Researcher: The target is a CheY protein or CheY-like receiver domain from Aquimarina, and the binder is a nanobody.

The target sequence is: MFKSVLLIDDNRCDNFVHRKIIERFQFAKYVYDCRDGQEALDFLNQYKNPDSTVVNPEIIFLDINMPVMNGWEFLEEYNQLKPDLQQQHIIVMLSTSANPTDKFKAKNHPFVLDFMSKPLSKEKLEKIKTVLEYEK

The starting design is: QVQLQESGGGLVQPGGSLRLSCAASGSRFLIIRMGWYRQPPGKQREWVATINFEGGTLYADSVKGRFAISRDNAKNTVYLQMNDLKPEDTAVYYCNALTYKGNSWGQGTQVTVSS

The predicted pose of the binder on its target:
């Protein structure tokens, strides 16, 4: 079980469904959500505050299609964060569509572990665990 | 704990080239990505280039077209080929690696571009 995850998605229903799936399969102890890319950047910076009770997310589920700051624009801003912060998160991009351009771009983005269609499922969560926990 | 050893730094004239190497050892888990960062004199450490386990690459705008990151999976080694070097490329260059258990930093290698 991971310590914490962050859901970045403007859709409240998707955030709710994904939170329930993550909790049901005990994928993470803490689940945080943000509804746009700027809120997410502010969230990621807040654990610098010693009074914060936020557990730094190990995994970020990032929706591609968001208003104001879409998932790709978020990644550009994420690349500008301090290196110590930038190096702490494993990013999985989520989309409702199988757009080949977005899939190709995500699979070739070095900060992105994987690209998956919504909704998350037990099988998709188990795939992430298997890849990350593989011992040589 | 992943151990990272950088090499290949040195003094070079403007317009010259250097190749940095970063050898990773001791990892029990997938190295999700490795990257190069640099700290110019009197400035904060900044990102330079990253390569992931599937070969995807990304570069900072300031080095695009001049630097190339690559990897040798058999040697667990990542390279940074630096061409057309400029005085502003002067910095300590750091290697970084991310696994499921967290990230590790190398100790750095000095690159100086000077007449």
């Amino acid at each position: 079980m991971f310590k914490s995850v962050l859901l970045i998605d403007d859709n409240r229903c998707d955030n709710f469904v994904h939170r329930k799936i993550i909790e049901r399969f005990q994928f993470a102890k803490y689940v945080y959500d943000c509804r746009d890319g700027q809120e997410a950047l502010d969230f990621l910076n807040q654990y610098k505050n010693p009074d914060s009770t936020v557990v730094n997310p190990e995994i970020i589920f990032l929706d591609i299609n968001m208003p104001v700051m879409n998932g790709w624009e978020f990644l550009e801003e994420y690349n500008q964060l301090k290196p110590d912060l930038q190096q702490q998160h494993i990013i999985v991009m989520l989309s409702t569509s199988a757009n080949p351009t977005d899939k190709f771009k995500a699979k070739n983005h070095p900060f992105v572990l994987d690209f998956m269609s919504k909704p998350l499922s037990k099988e998709k969560l188990e795939k992430i665990k298997t890849v990350l926990e593989y011992e040589k | 704990q992943v151990q990272l050893q950088e090499s290949g730094g040195g003094l070079v004239q403007p317009g010259g080239s250097l190749r940095l190497s970063c050898a990773a050892s001791g990892s029990r888990f997938l190295i999700i990505r490795m990257g190069w960062y640099r700290q110019p004199p009197g400035k904060q450490r900044e990102w330079v280039a990253t390569i992931n386990f599937e070969g995807g690459t990304l570069y900072a705008d300031s080095v695009k077209g001049r630097f190339a990151i690559s990897r040798d999976n058999a040697k667990n080694t990542v390279y940074l080929q630096m061409n057309d070097l400029k005085p502003e490329d002067t910095a300590v260059y750091y290697c970084n690696a991310l696994t499921y258990k967290g990230n590790s930093w190398g100790q750095g290698t000095q690159v100086t571009v000077s007449s």

How does it sit?

Modeller: All structures and outcomes here are computed predictions, with nothing measured. Numbering runs sequentially along each chain. In CDR1, Ile32 rests against target Ile90 and Leu132, while in CDR2, Thr50 and Phe53 cover target Pro110, Phe111 and Leu113. CDR3 reaches the target's termini, and the framework lies across target Pro83, Gln86 and Gln87.

Researcher: What does Arg33→Gln do?

Modeller: This CDR1 arginine hydrogen-bonds to the target backbone at Gln86, His89 and Phe111. Replacing it is predicted to stabilize the complex, so the variant becomes the parent, on which further trials build. Glutamine only grazes target Gln87, Pro110 and Phe111. Perhaps burying arginine's charge costs more than its hydrogen bonds repay.

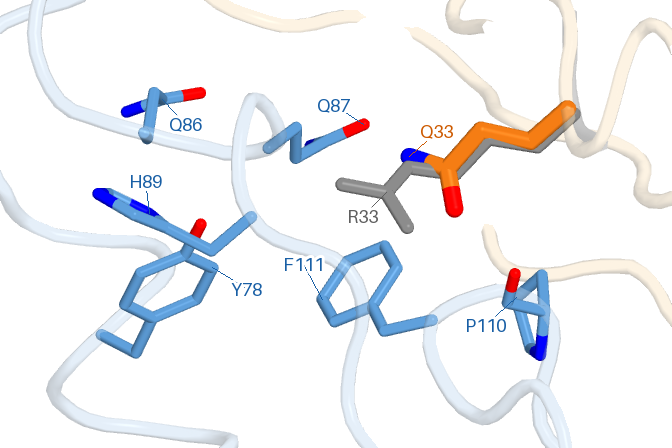
Arg33→Gln near target Gln86, His89 and Phe111, with the old side chain gray, the new one orange and target residues blue. These views use one predicted model apiece and draw its polar contacts as dashes; the description keeps to bonds found in a majority of the models.

Researcher: And Leu98→Phe/Tyr100→Arg, in CDR3?

Modeller: Leu98 touches target Gln88, and Tyr100 lies against target Phe2, Leu132 and Glu133. The pair is predicted to be neutral, and the parent stays. Phenylalanine spreads across target Gln87 to Ile90, while arginine forms a salt bridge with target Glu133 but leaves Leu132. Gains and losses may cancel.

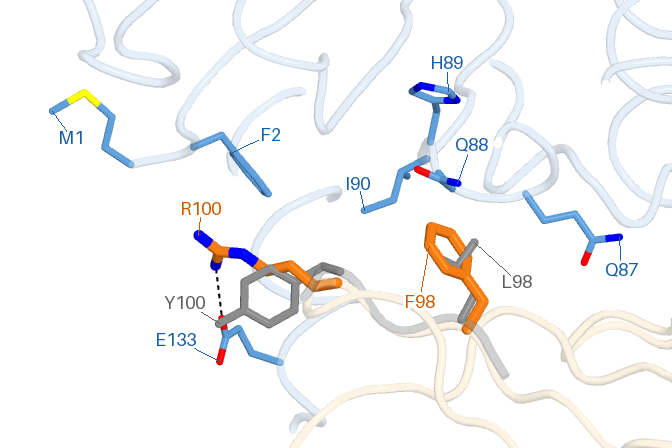
Leu98→Phe/Tyr100→Arg beside target Phe2, Gln88, Ile90 and Glu133.

Researcher: What about Leu30→Tyr/Tyr100→Glu?

Modeller: Leu30, in CDR1, brushes target Val131, Leu132 and Tyr134, and Tyr100 sits as before. This is predicted to be strongly deleterious, leaving no reliable binding arrangement. Glutamate near target Glu133 could be repelled, but either replacement may be responsible.

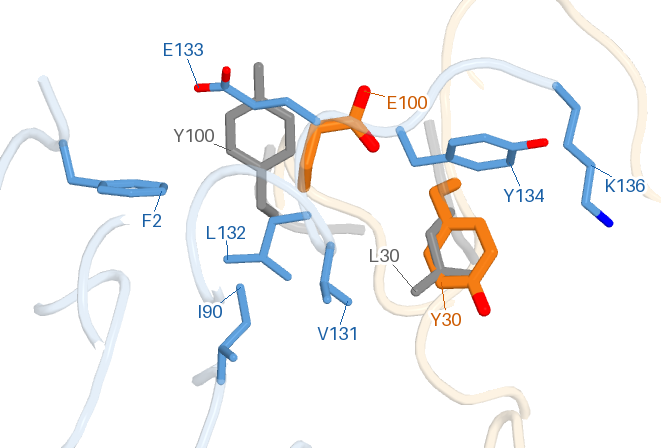
Leu30→Tyr/Tyr100→Glu overlaid on the parent's pose, near target Phe2, Leu132, Glu133 and Tyr134.

Researcher: And Tyr100→Ala alone?

Modeller: Removing the ring from target Phe2, Leu132 and Glu133 is predicted to destabilize the complex greatly. The nanobody again cannot be placed with confidence, suggesting that this parent depends on a large side chain there.

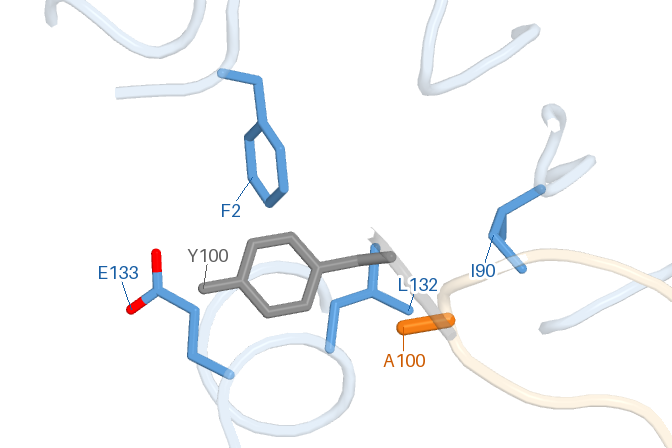
Tyr100→Ala with target Phe2, Ile90, Leu132 and Glu133.

Researcher: How does Phe29→Ile/Leu30→Thr/Ile51→Tyr fare?

Modeller: Phe29 leans on target Glu133, Leu30 skims the neighbouring stretch, and Ile51 in CDR2 has no consistent target contact. The trio is predicted to be highly deleterious, with no dependable pose to inspect. Beta-branched residues might distort CDR1, or tyrosine might crowd the nanobody's core.

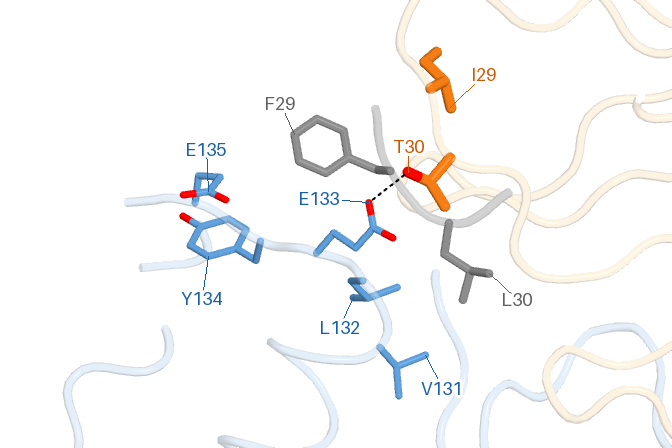
Phe29→Ile/Leu30→Thr alongside target Val131 to Glu135.

Researcher: What happens with Arg28→Thr/Asn103→Ser?

Modeller: Arg28 in CDR1 contacts target Glu135, and Asn103 in CDR3 contacts target Gln88. The change is predicted to destabilize the complex. Both shorter side chains scarcely reach the target, and binder Thr50 loses its hydrogen bond to target Gln87, so the interface probably loosens beyond the replaced positions.

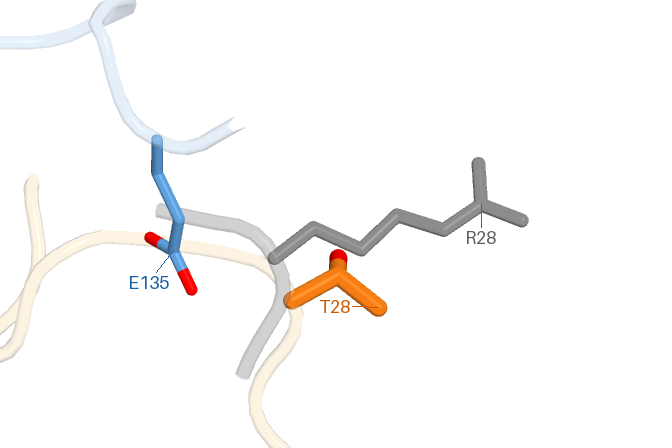
Arg28→Thr next to target Glu135.

Researcher: And Phe53→Pro/Gly56→Tyr, in CDR2?

Modeller: Phe53 covers target Leu113, while Gly56 lightly meets target Asn108 and Pro110. Together the replacements are predicted to be severely deleterious. Tyrosine hydrogen-bonds to target Asn108, but proline makes no lasting contact. Uncovering the leucine or constraining the loop may outweigh the new bond.

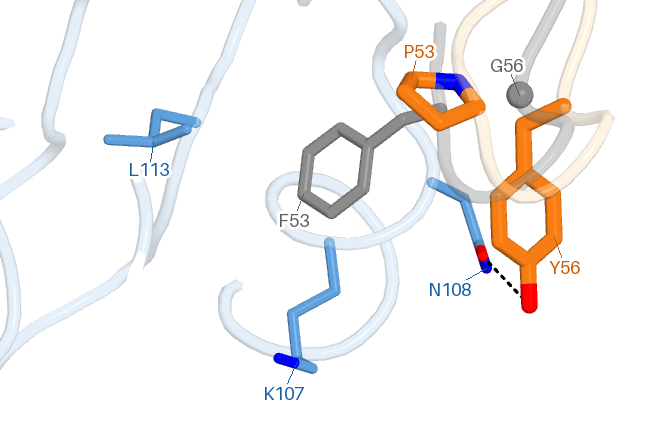
Phe53→Pro/Gly56→Tyr near target Lys107, Asn108 and Leu113.

Researcher: What about Phe29→Tyr/Gly56→Ala?

Modeller: The parent still carries only Arg33→Gln, with Phe29 on target Glu133 and Gly56 near target Asn108 and Pro110. This pair is predicted to stabilize the complex greatly and becomes the parent. Tyrosine keeps the glutamate contact, and alanine nestles against target Asn108, His109 and Pro110. Binder Asn52 also gains a hydrogen bond to the target's Pro110 backbone. A methyl group plausibly fills a small gap and steadies CDR2, though neither replacement is tested alone.

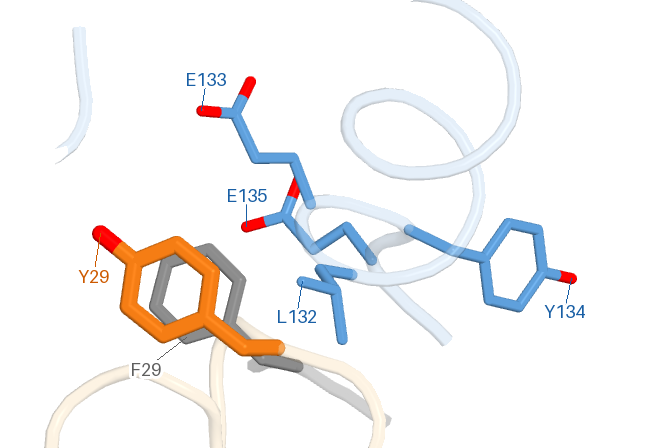
Phe29→Tyr alongside target Leu132 to Glu135.

Researcher: How about Thr50→Asn/Thr57→Leu?

Modeller: In CDR2, Thr50 hydrogen-bonds to target Gln87 and touches Phe111, while Thr57 grazes target Pro110. The combination is predicted to be strongly deleterious. Asparagine meets target Pro110 and Phe111 without the Gln87 bond, leucine adds little, and binder Asn52 loses its new bond. That suggests a closely fitted polar network has been disturbed.

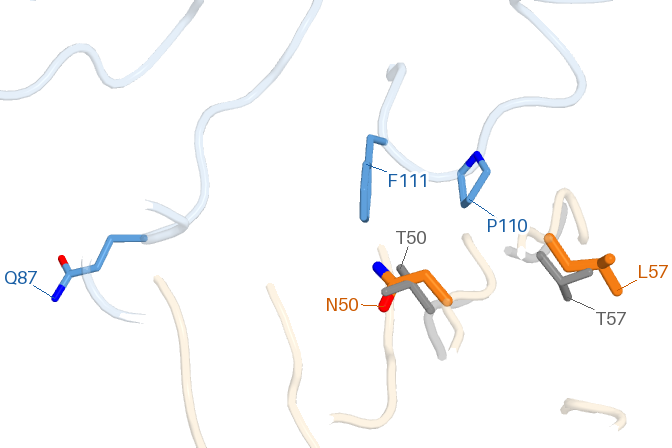
Thr50→Asn/Thr57→Leu with target Gln87, Pro110 and Phe111.

Researcher: And Thr57→Asp/Leu58→Arg?

Modeller: Leu58 rests on target Pro110 and Phe111, beside the binder's marginal Thr57. Introducing these charges is predicted to destabilize the complex markedly. Arginine forms a salt bridge with target Glu76 but leaves Phe111, and binder Asn52 again loses its bond to target Pro110. A surface ion pair may be poor compensation for hydrophobic packing.

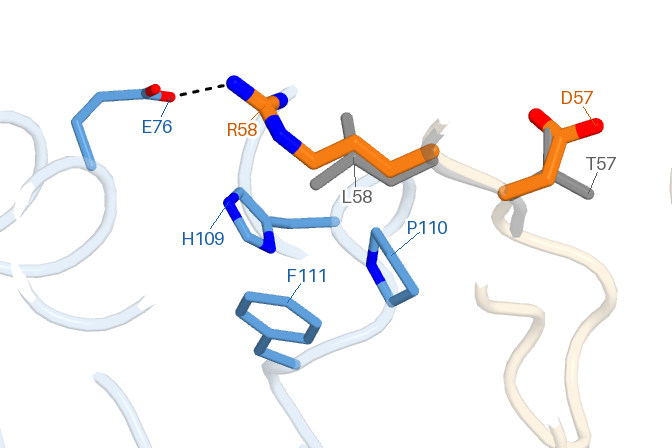
Thr57→Asp/Leu58→Arg near target Glu76, Pro110 and Phe111.

Researcher: What does Tyr100→Ala do in this parent?

Modeller: Here the ring touches target Phe2, Ile90, Leu132 and Glu133. Its removal is again predicted to be highly deleterious. Alanine retains only target Leu132, and binder Tyr37 and Thr50 lose their hydrogen bonds to target Gln86 and Gln87. The ring seems to help seat this parent as a whole.

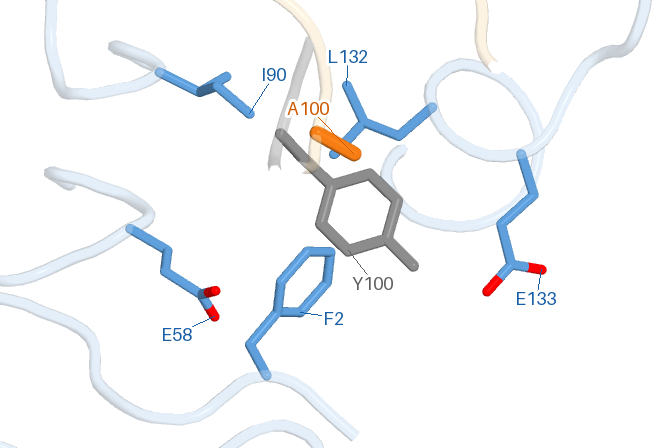
Tyr100→Ala among target Phe2, Glu58, Ile90, Leu132 and Glu133.

Researcher: And Ile32→Val/Glu54→Arg/Tyr100→Ala?

Modeller: Ile32 contacts target Ile90, Leu113 and Leu132, Glu54 in CDR2 just reaches target Lys107, and Tyr100 sits as described. The set is predicted to be beneficial and becomes the parent. Valine keeps target Ile90 and Leu113. Arginine hydrogen-bonds to the target's Leu113 backbone and lies against Lys107 despite their like charges. Alanine meets target Leu132 and Tyr134, while binder Tyr29 shifts to target Tyr134 and binder Leu30 settles on target Leu132 and Glu133. This repacking may make the ring dispensable, but no single replacement can take the credit.

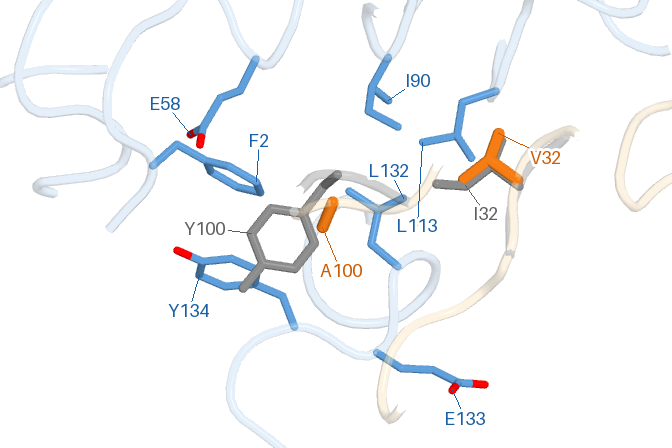
Ile32→Val/Tyr100→Ala with target Ile90, Leu113, Leu132 and Tyr134.

Researcher: What about Arg28→Thr by itself?

Modeller: Arg28 now hydrogen-bonds to the backbone of target Lys136. The replacement is predicted to be neutral and is not kept. Threonine merely brushes target Glu133, while binder Arg54 gains a bond to the target's Val112 backbone. The contact at the target's tail appears expendable here.

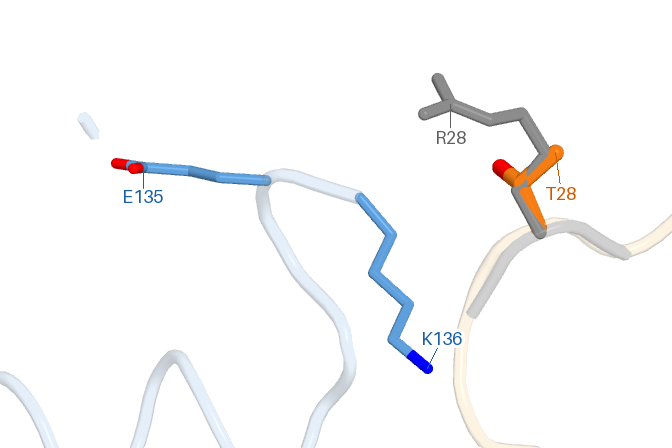
Arg28→Thr beside target Glu135 and Lys136.

Researcher: And Arg28→Asn/Thr57→Phe?

Modeller: Arg28 has that same bond, and Thr57 skims target Pro110. Stability is predicted to be essentially unchanged, so the parent stays. Neither new side chain engages much. Binder Arg54 again bonds to target Val112, while binder Leu58 loses target Pro110. Both replaced positions seem peripheral.

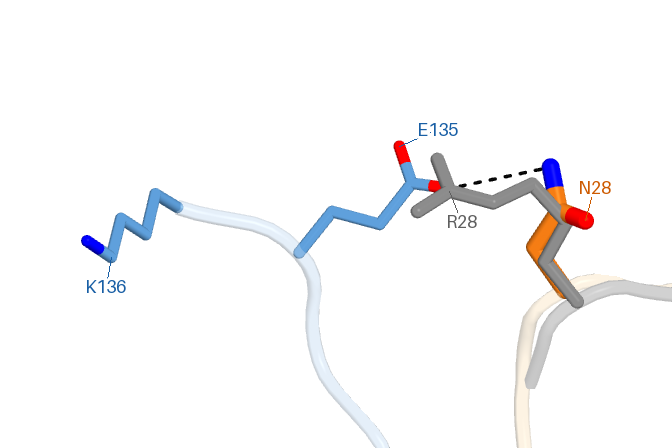
Arg28→Asn beside target Glu135 and Lys136.

Researcher: What does Phe53→Tyr do?

Modeller: Phe53 still covers target Leu113. Adding the hydroxyl is predicted to be neutral, leaving the parent in place. Tyrosine preserves that packing, bonds to the same leucine's backbone and reaches target Val131, while binder Arg54 gains bonds to the target backbone. These additions may only repay the cost of displacing water.

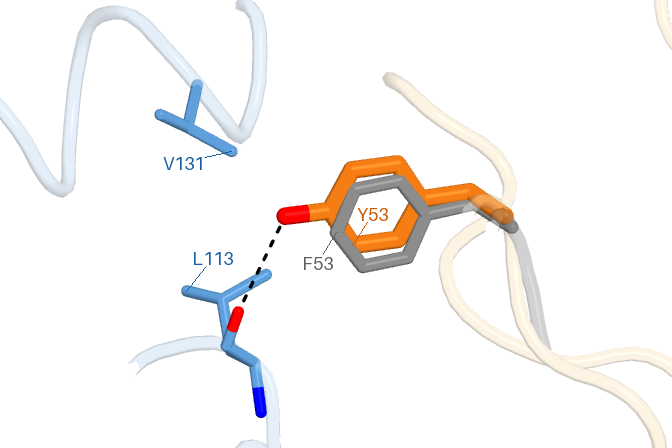
Phe53→Tyr with target Leu113 and Val131.

Researcher: Which design is best overall?

Modeller: The one carrying Phe29→Tyr/Ile32→Val/Arg33→Gln/Glu54→Arg/Gly56→Ala/Tyr100→Ala. These replacements are predicted to stabilize the complex greatly relative to the start, with a confidently modelled interface.

Its sequence is: QVQLQESGGGLVQPGGSLRLSCAASGSRYLIVQMGWYRQPPGKQREWVATINFRGATLYADSVKGRFAISRDNAKNTVYLQMNDLKPEDTAVYYCNALTAKGNSWGQGTQVTVSS

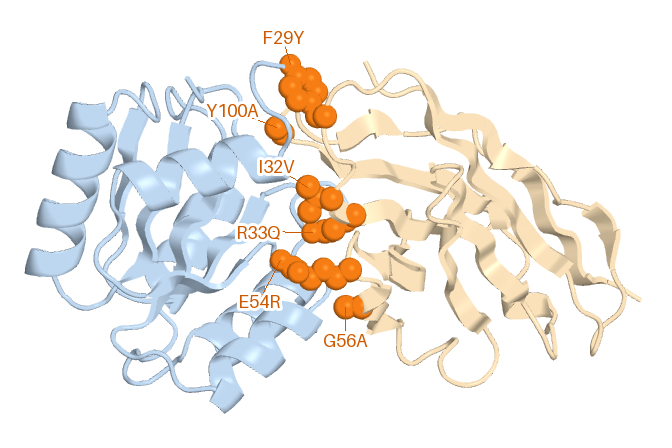
The whole final complex, with the target pale blue, the binder pale orange and side chains that differ from the start as orange spheres.

Researcher: So what does this target want from a binder?

Modeller: The predictions favor hydrophobic cover for target Ile90, Leu113 and Leu132, supplied by binder Leu30, Val32, Leu98 and an aromatic residue at 53. Around target Pro110 and Phe111, they favor a compact CDR2 with small Ala56, nonpolar Leu58 and hydrogen-bonding Asn52. Binder Tyr37 and Thr50 provide polar partners for target Gln86 and Gln87, and glutamine is preferred to arginine at binder position 33.

They disfavor the combinations that put proline at binder 53 with tyrosine at 56, charges at 57 and 58, or asparagine at 50 with leucine at 57. Avoid shrinking binder Tyr100 alone, since alanine there is favored only alongside Val32 and Arg54. Extra salt bridges and hydrogen bonds do not by themselves ensure stronger predicted binding.